# Mutating a minibinder against a Mesorhizobium Panacea domain protein

The surface covered by the binder was a largely nonpolar stretch of helices and loops, mostly near the C-terminal end of the target, the antitoxin SocA-like Panacea domain-containing protein from Mesorhizobium. The binder was a three-helix miniprotein of 68 residues. All structures and binding changes here came from computational prediction, not from laboratory measurement.

Target sequence: MTDANDEEVRTKNVAHYIISHSRPDKLGATKLNKVMWDADVAHYRHYGSTITGQESYIRMPQGPVPNRLKVALATLEQDGKIVLRPVETPVGVRHEFIAIEPMSPAEFPVEALEILHSAIDAICSLSAAEASAATHDALWDNIHNGQQMPIRAAAIIPGDLQPDDIDWALEAIRTAPE

Starting binder sequence: MKNLSKKELIAIALIAIRALKKEDEKHPLSEEQIQELIEYARIMIVGAGGVSEADATFALEEAQKIEQ

Each design was made from the best design so far and compared with it. Mutated residues always belong to the binder.

## 1. Leu14 to Lys and Glu23 to Asn

This pair in helix 1 came out behind in the prediction. Leu14 had grazed target Ala169, Ala172 and Ile173, while Glu23 had hydrogen-bonded to target Tyr44 and leaned on Ile156. The mutant could not be placed reliably. A charge beside nonpolar residues may have hurt, as may the shorter reach of Asn.

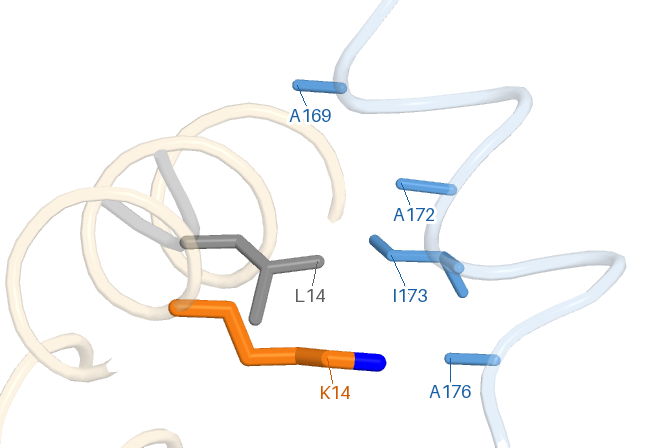
Leu14 to Lys near target Ala169, Ala172 and Ile173, with the old side chain gray, the new one orange and target residues blue. Dashes in these pictures mark polar contacts in a single prediction; the text counts only contacts that most of the models share.

## 2. Ile12 to Leu and Leu29 to Tyr

Together these mutations were predicted to impair binding. Ile12 in helix 1 had rested against target Leu161, and Leu29, in the following loop, against target Arg152. No dependable complex emerged to show whether the altered branching or the larger ring mattered.

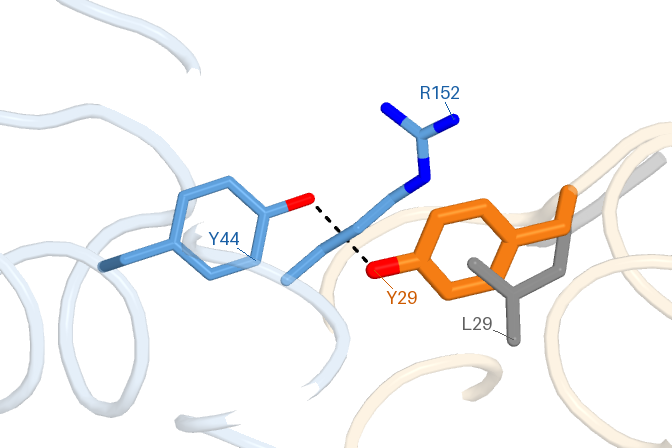
Leu29 to Tyr beside target Tyr44 and Arg152.

## 3. Arg18 to Gln and Ala19 to Ile

The prediction put this design behind. In helix 1, Arg18 had lain along target Trp168 and Ala19 against target Ile156. The new arrangement was uncertain, but Ile may have been too bulky for a space filled by a methyl group, or Gln may have covered the tryptophan poorly.

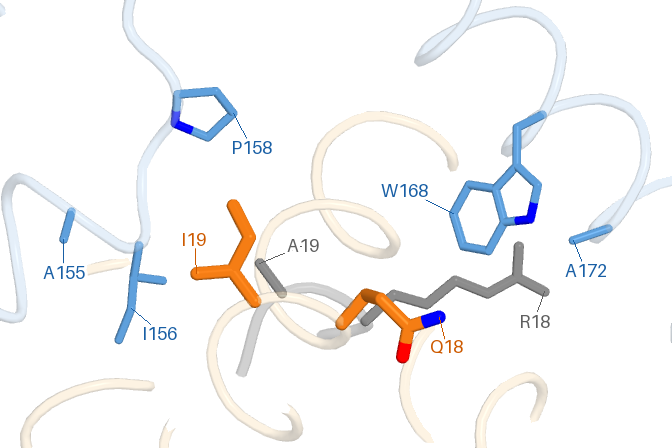
Arg18 to Gln and Ala19 to Ile near target Ile156, Pro158 and Trp168.

## 4. Leu14 to Val and Met44 to Gln

Predicted binding was impaired, and the binder found no convincing position. Leu14 had made only marginal contact, whereas Met44 in helix 2 had nestled against target Ala138 and Leu139. A polar amide plausibly suited that patch less well, although Val, a weaker helix former than Leu, could also have contributed.

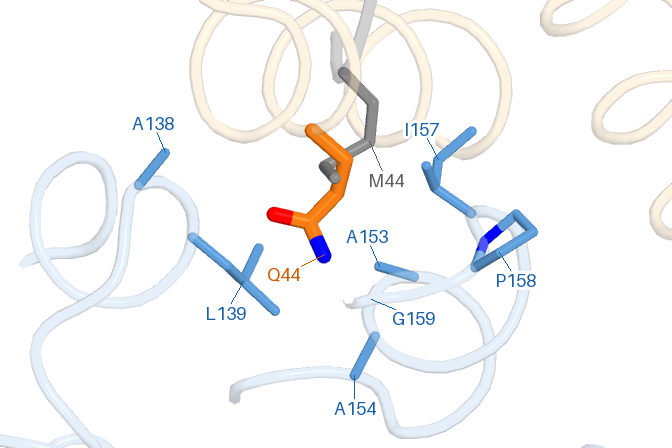
Met44 to Gln near target Ala138, Leu139 and Ile157.

## 5. Lys7 to Arg and Ala19 to Val

This design fell behind in the prediction, with its docking unresolved. Lys7 in helix 1 had only brushed target Leu170 and Ile173, and Arg kept its charge. Val, like Ile earlier, added a branched side chain beside target Ile156, suggesting limited room, though neither was tested alone.

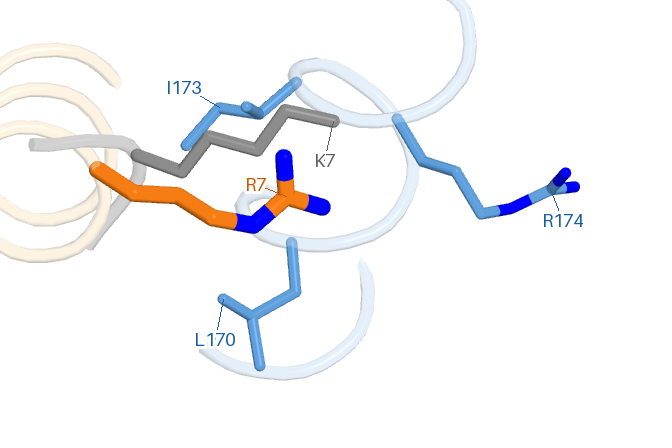
Lys7 to Arg beside target Leu170, Ile173 and Arg174.

## 6. Met44 to Glu

On its own, this mutation was predicted to impair binding. No trustworthy pose replaced the one in which Met44 met target Ala138 and Leu139. Burying a carboxylate is costly, and taken with the Gln design, the result suggested a preference for a nonpolar side chain here.

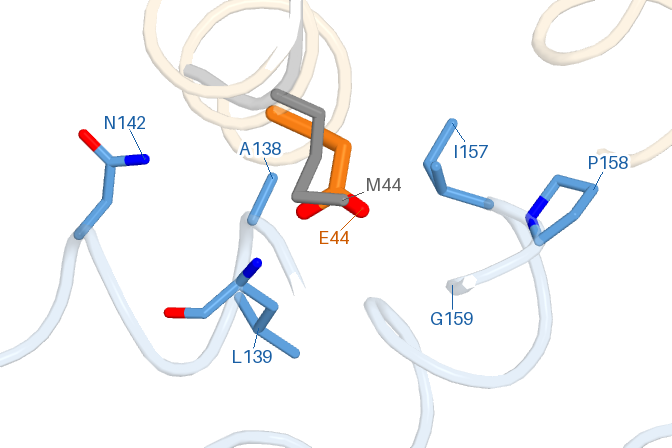
Met44 to Glu near target Ala138, Leu139 and Ile157.

## 7. Leu20 to Arg

The mutant came out behind in the prediction and could not be docked with confidence. Leu20 in helix 1 had hardly reached target Ile156, so lost contact explained little. The charged side chain may instead have disturbed the binder's own fold.

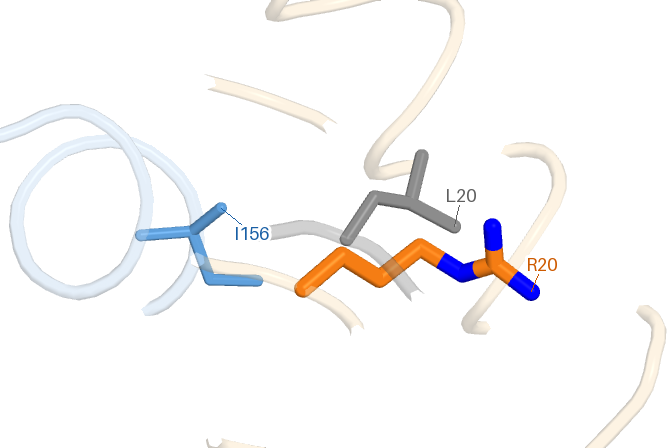
Leu20 to Arg beside target Ile156.

## 8. Glu23 to His

His was predicted to improve binding, and this became the best design so far. It gave up the hydrogen bond from Glu23 to target Tyr44 but stayed against Tyr44 and Ile156, where a largely neutral ring may have fitted better than a carboxylate. Elsewhere, binder His27 gained a hydrogen bond to the backbone of target His46, and binder Leu37 and Met44 reached target Ile157.

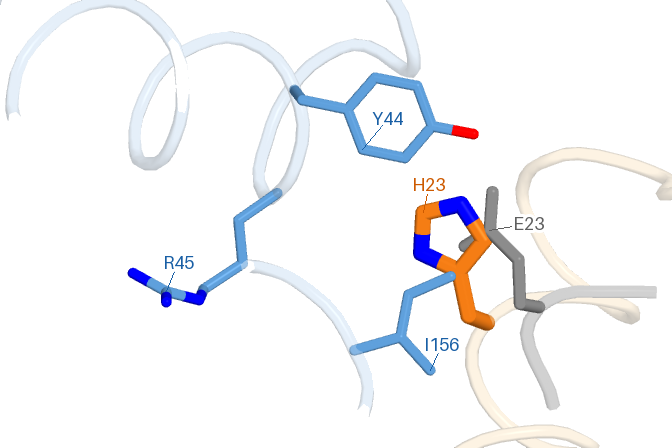
Glu23 to His near target Tyr44, Arg45 and Ile156.

## 9. Leu37 to Phe and Ile66 to Thr

This pair came out far behind in the prediction, leaving no reliable model of the complex. Leu37 in helix 2 had been seated among target Arg152, Ala153, Ile156 and Ile157, and Ile66 in helix 3 against target Ile173 and Ala176. Phe may have overfilled the first site, while Thr offered less nonpolar surface to the second.

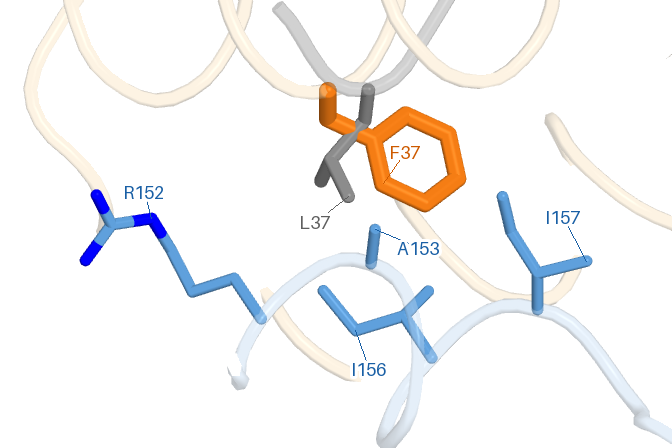
Leu37 to Phe among target Arg152, Ala153, Ile156 and Ile157.

## 10. Ala41 to Thr and Gly49 to Asn

These helix 2 mutations were predicted to improve binding greatly, and both were carried forward. Their own contacts did not explain it: Thr41 only skimmed target Ile157, which Ala had touched more firmly, and neither Gly49 nor Asn49 engaged the target consistently. The helix may have settled differently, since binder Glu36 now met target Pro150 and binder Tyr40 hydrogen-bonded to the backbone of target Gln148.

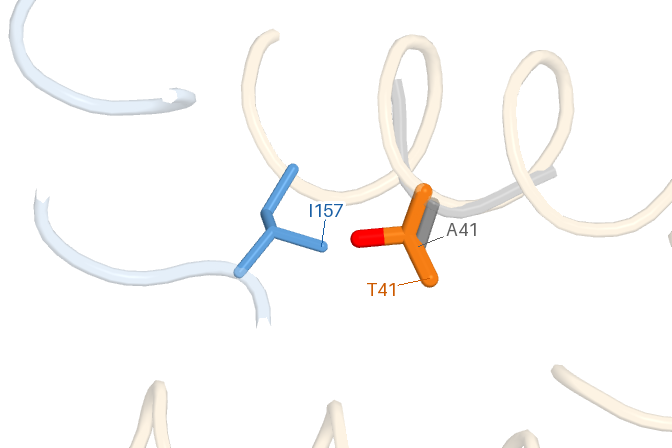
Ala41 to Thr beside target Ile157.

## 11. His27 to Phe and Thr41 to Leu

In the prediction, this combination finished behind. The loop residue His27 had hydrogen-bonded to the backbone of target His46 and Tyr47. Phe lay against the same stretch but could not form those bonds, a possible cause of the decline.

Leu41 made firmer contact with target Ile157, and binder Lys7 and Leu14 gained contacts with the target's last helix. However, binder Glu8, Ile12 and Glu36 lost touch with target Leu170, Leu161 and Pro150, respectively.

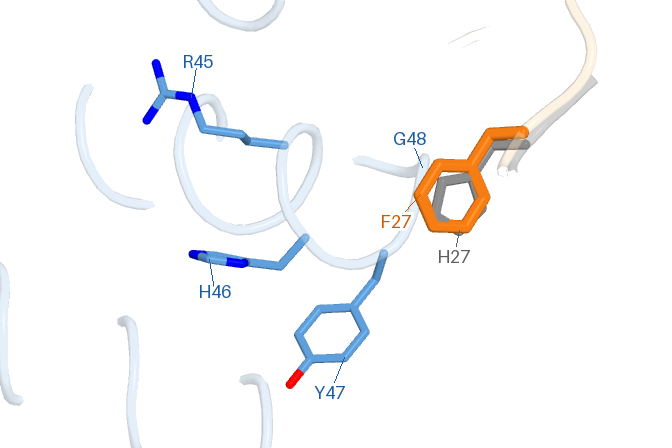
His27 to Phe near target His46, Tyr47 and Gly48.

## 12. Ile15 to Leu and Arg18 to Pro

A large impairment of binding was predicted, and the binder's placement became uncertain. Ile15 had sat among target Pro158, Leu161, Asp165 and Ala169, with binder Arg18 on target Trp168. Proline lacks the backbone NH that a helix needs and probably distorted helix 1, although the effect of Leu was not separated.

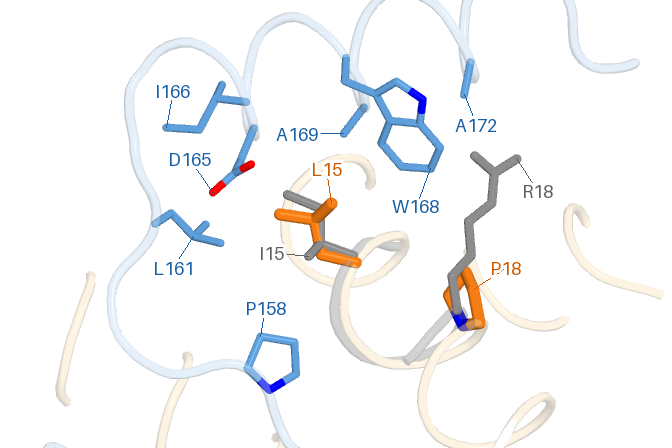
Ile15 to Leu and Arg18 to Pro near target Pro158, Leu161, Trp168 and Ala169.

## 13. Ile12 to Glu and Ile43 to Val

The design came out behind in the prediction. Glu12 kept the contact with target Leu161 but lost Ile166, and the shorter Val43 in helix 2 nearly withdrew from target Asn142. Binder His27 and Ile66 gained some contact, but His27 lost its bond to the target's Tyr47 backbone, and binder Glu36 and Tyr40 left target Pro150 and Leu139. Reduced nonpolar coverage at either mutated position might have been responsible.

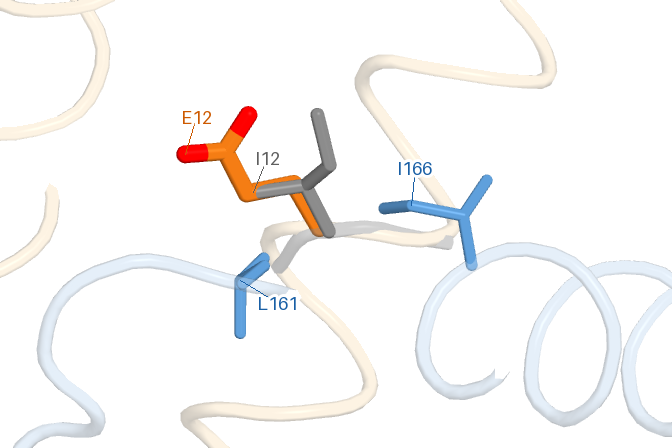
Ile12 to Glu beside target Leu161 and Ile166.

## 14. Ala16 to Val and Glu36 to Asp

These changes were predicted to impair binding severely. Ala16 in helix 1 had just reached target Pro158, whereas Val pressed against both Ile157 and Pro158. Glu36 had touched target Pro150 and formed a salt bridge with Arg152; Asp, one methylene shorter, held neither.

Binder Ile15 also lost target Pro158, and binder Tyr40 lost target Leu139 and its bond to Gln148. The missing salt bridge, crowding by Val, or both may have loosened the fit.

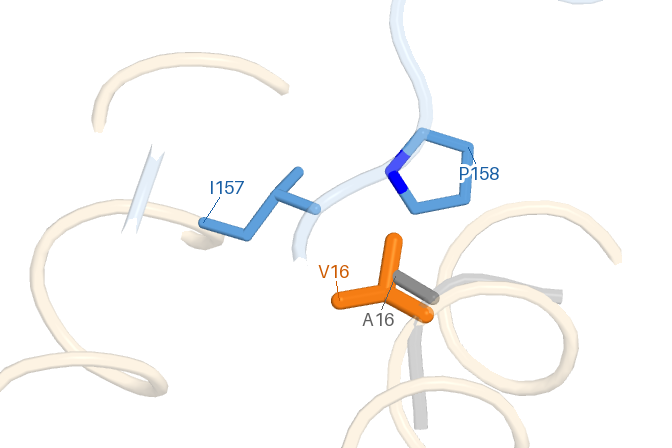
Ala16 to Val beside target Ile157 and Pro158.

## 15. Ile15 to Thr and Arg18 to Met

This pair came out ahead in the prediction and became the best design so far. Thr15 traded the contacts of Ile with target Pro158, Leu161, Asp165 and Ala169 for one with Trp168. Met18 stayed on that tryptophan, offering it a flexible, uncharged chain.

Helix 1 seemed to reseat: binder Leu4, Ala11 and Ile12 gained target Pro163, Ile166 and Gln162, respectively, while binder Glu8 left target Leu170. Neither mutation could be credited alone.

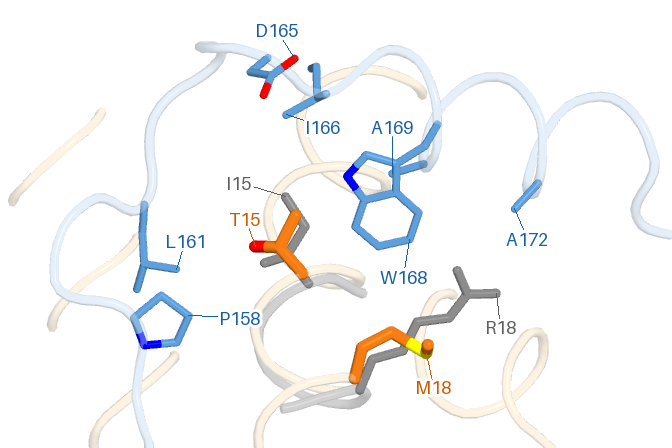
Ile15 to Thr and Arg18 to Met near target Pro158, Leu161, Trp168 and Ala169.

## 16. Ala16 to Gln

Gln was predicted to impair binding. Where Ala had lightly touched target Pro158 and Leu161, it lay against both and hydrogen-bonded to the Pro158 backbone. Binder Thr15 also reached target Leu161, but binder Leu4 and Ile12 lost target Pro163, and Ile12 lost Gln162 too. As with Val, extra bulk here may have gained local contact by displacing neighbors.

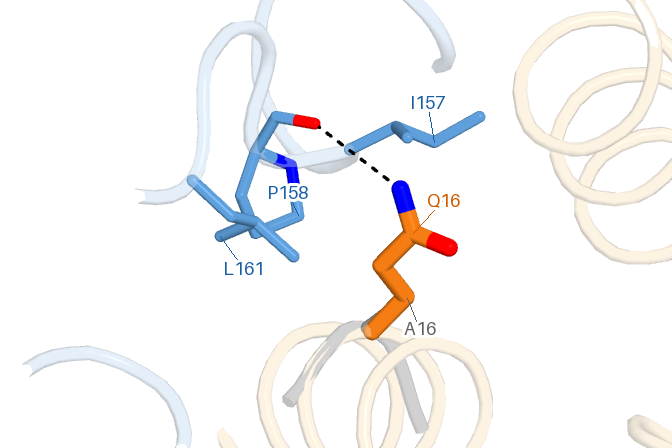
Ala16 to Gln near target Ile157, Pro158 and Leu161.

## What the predictions favored

Design 15 was the best overall, with a confidently modelled interface, and came out far ahead of the start in the prediction. It carried Ile15 to Thr, Arg18 to Met, Glu23 to His, Ala41 to Thr and Gly49 to Asn.

Final binder sequence: MKNLSKKELIAIALTAIMALKKHDEKHPLSEEQIQELIEYTRIMIVGANGVSEADATFALEEAQKIEQ

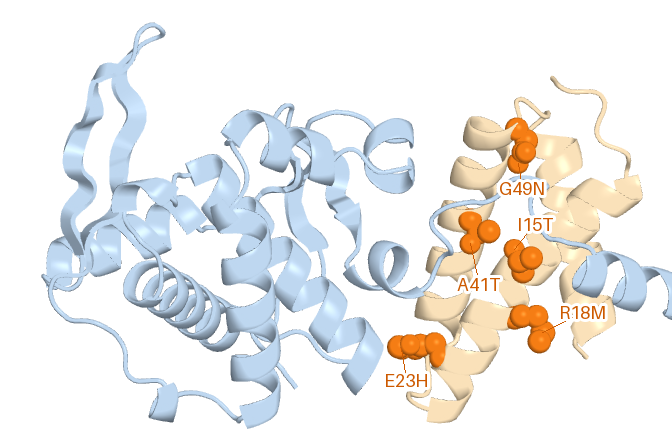
The final complex, with the target pale blue, the binder pale orange and side chains that differ from the start as orange spheres.

The predictions favored a mostly nonpolar interface. Binder Leu37 and Met44 covered the target patch around Leu139, Ala153, Ile156 and Ile157. Binder Ile12 sat on target Leu161, binder Leu14, Thr15 and Met18 gathered around target Trp168, and binder Ile66 met target Ile173. An imidazole at binder position 23 suited target Tyr44 and Ile156.

The favored polar groups mostly addressed the target's backbone: binder His27 bonded to His46, Tyr40 to Gln148 and, in the final model, Asn49 to Leu161. Binder Glu36 had the length to pair with target Arg152.

The changes to avoid, according to the predictions, were Glu at binder position 44, Arg at 20 and Gln at 16. Paired mutations argued less directly against proline within helix 1, Gln at 44, a shorter acid at 36, loss of hydrogen bonding at 27, and added bulk at 19 or 37. Small residues at 16 and 19 appeared to let the rest of the binder sit close.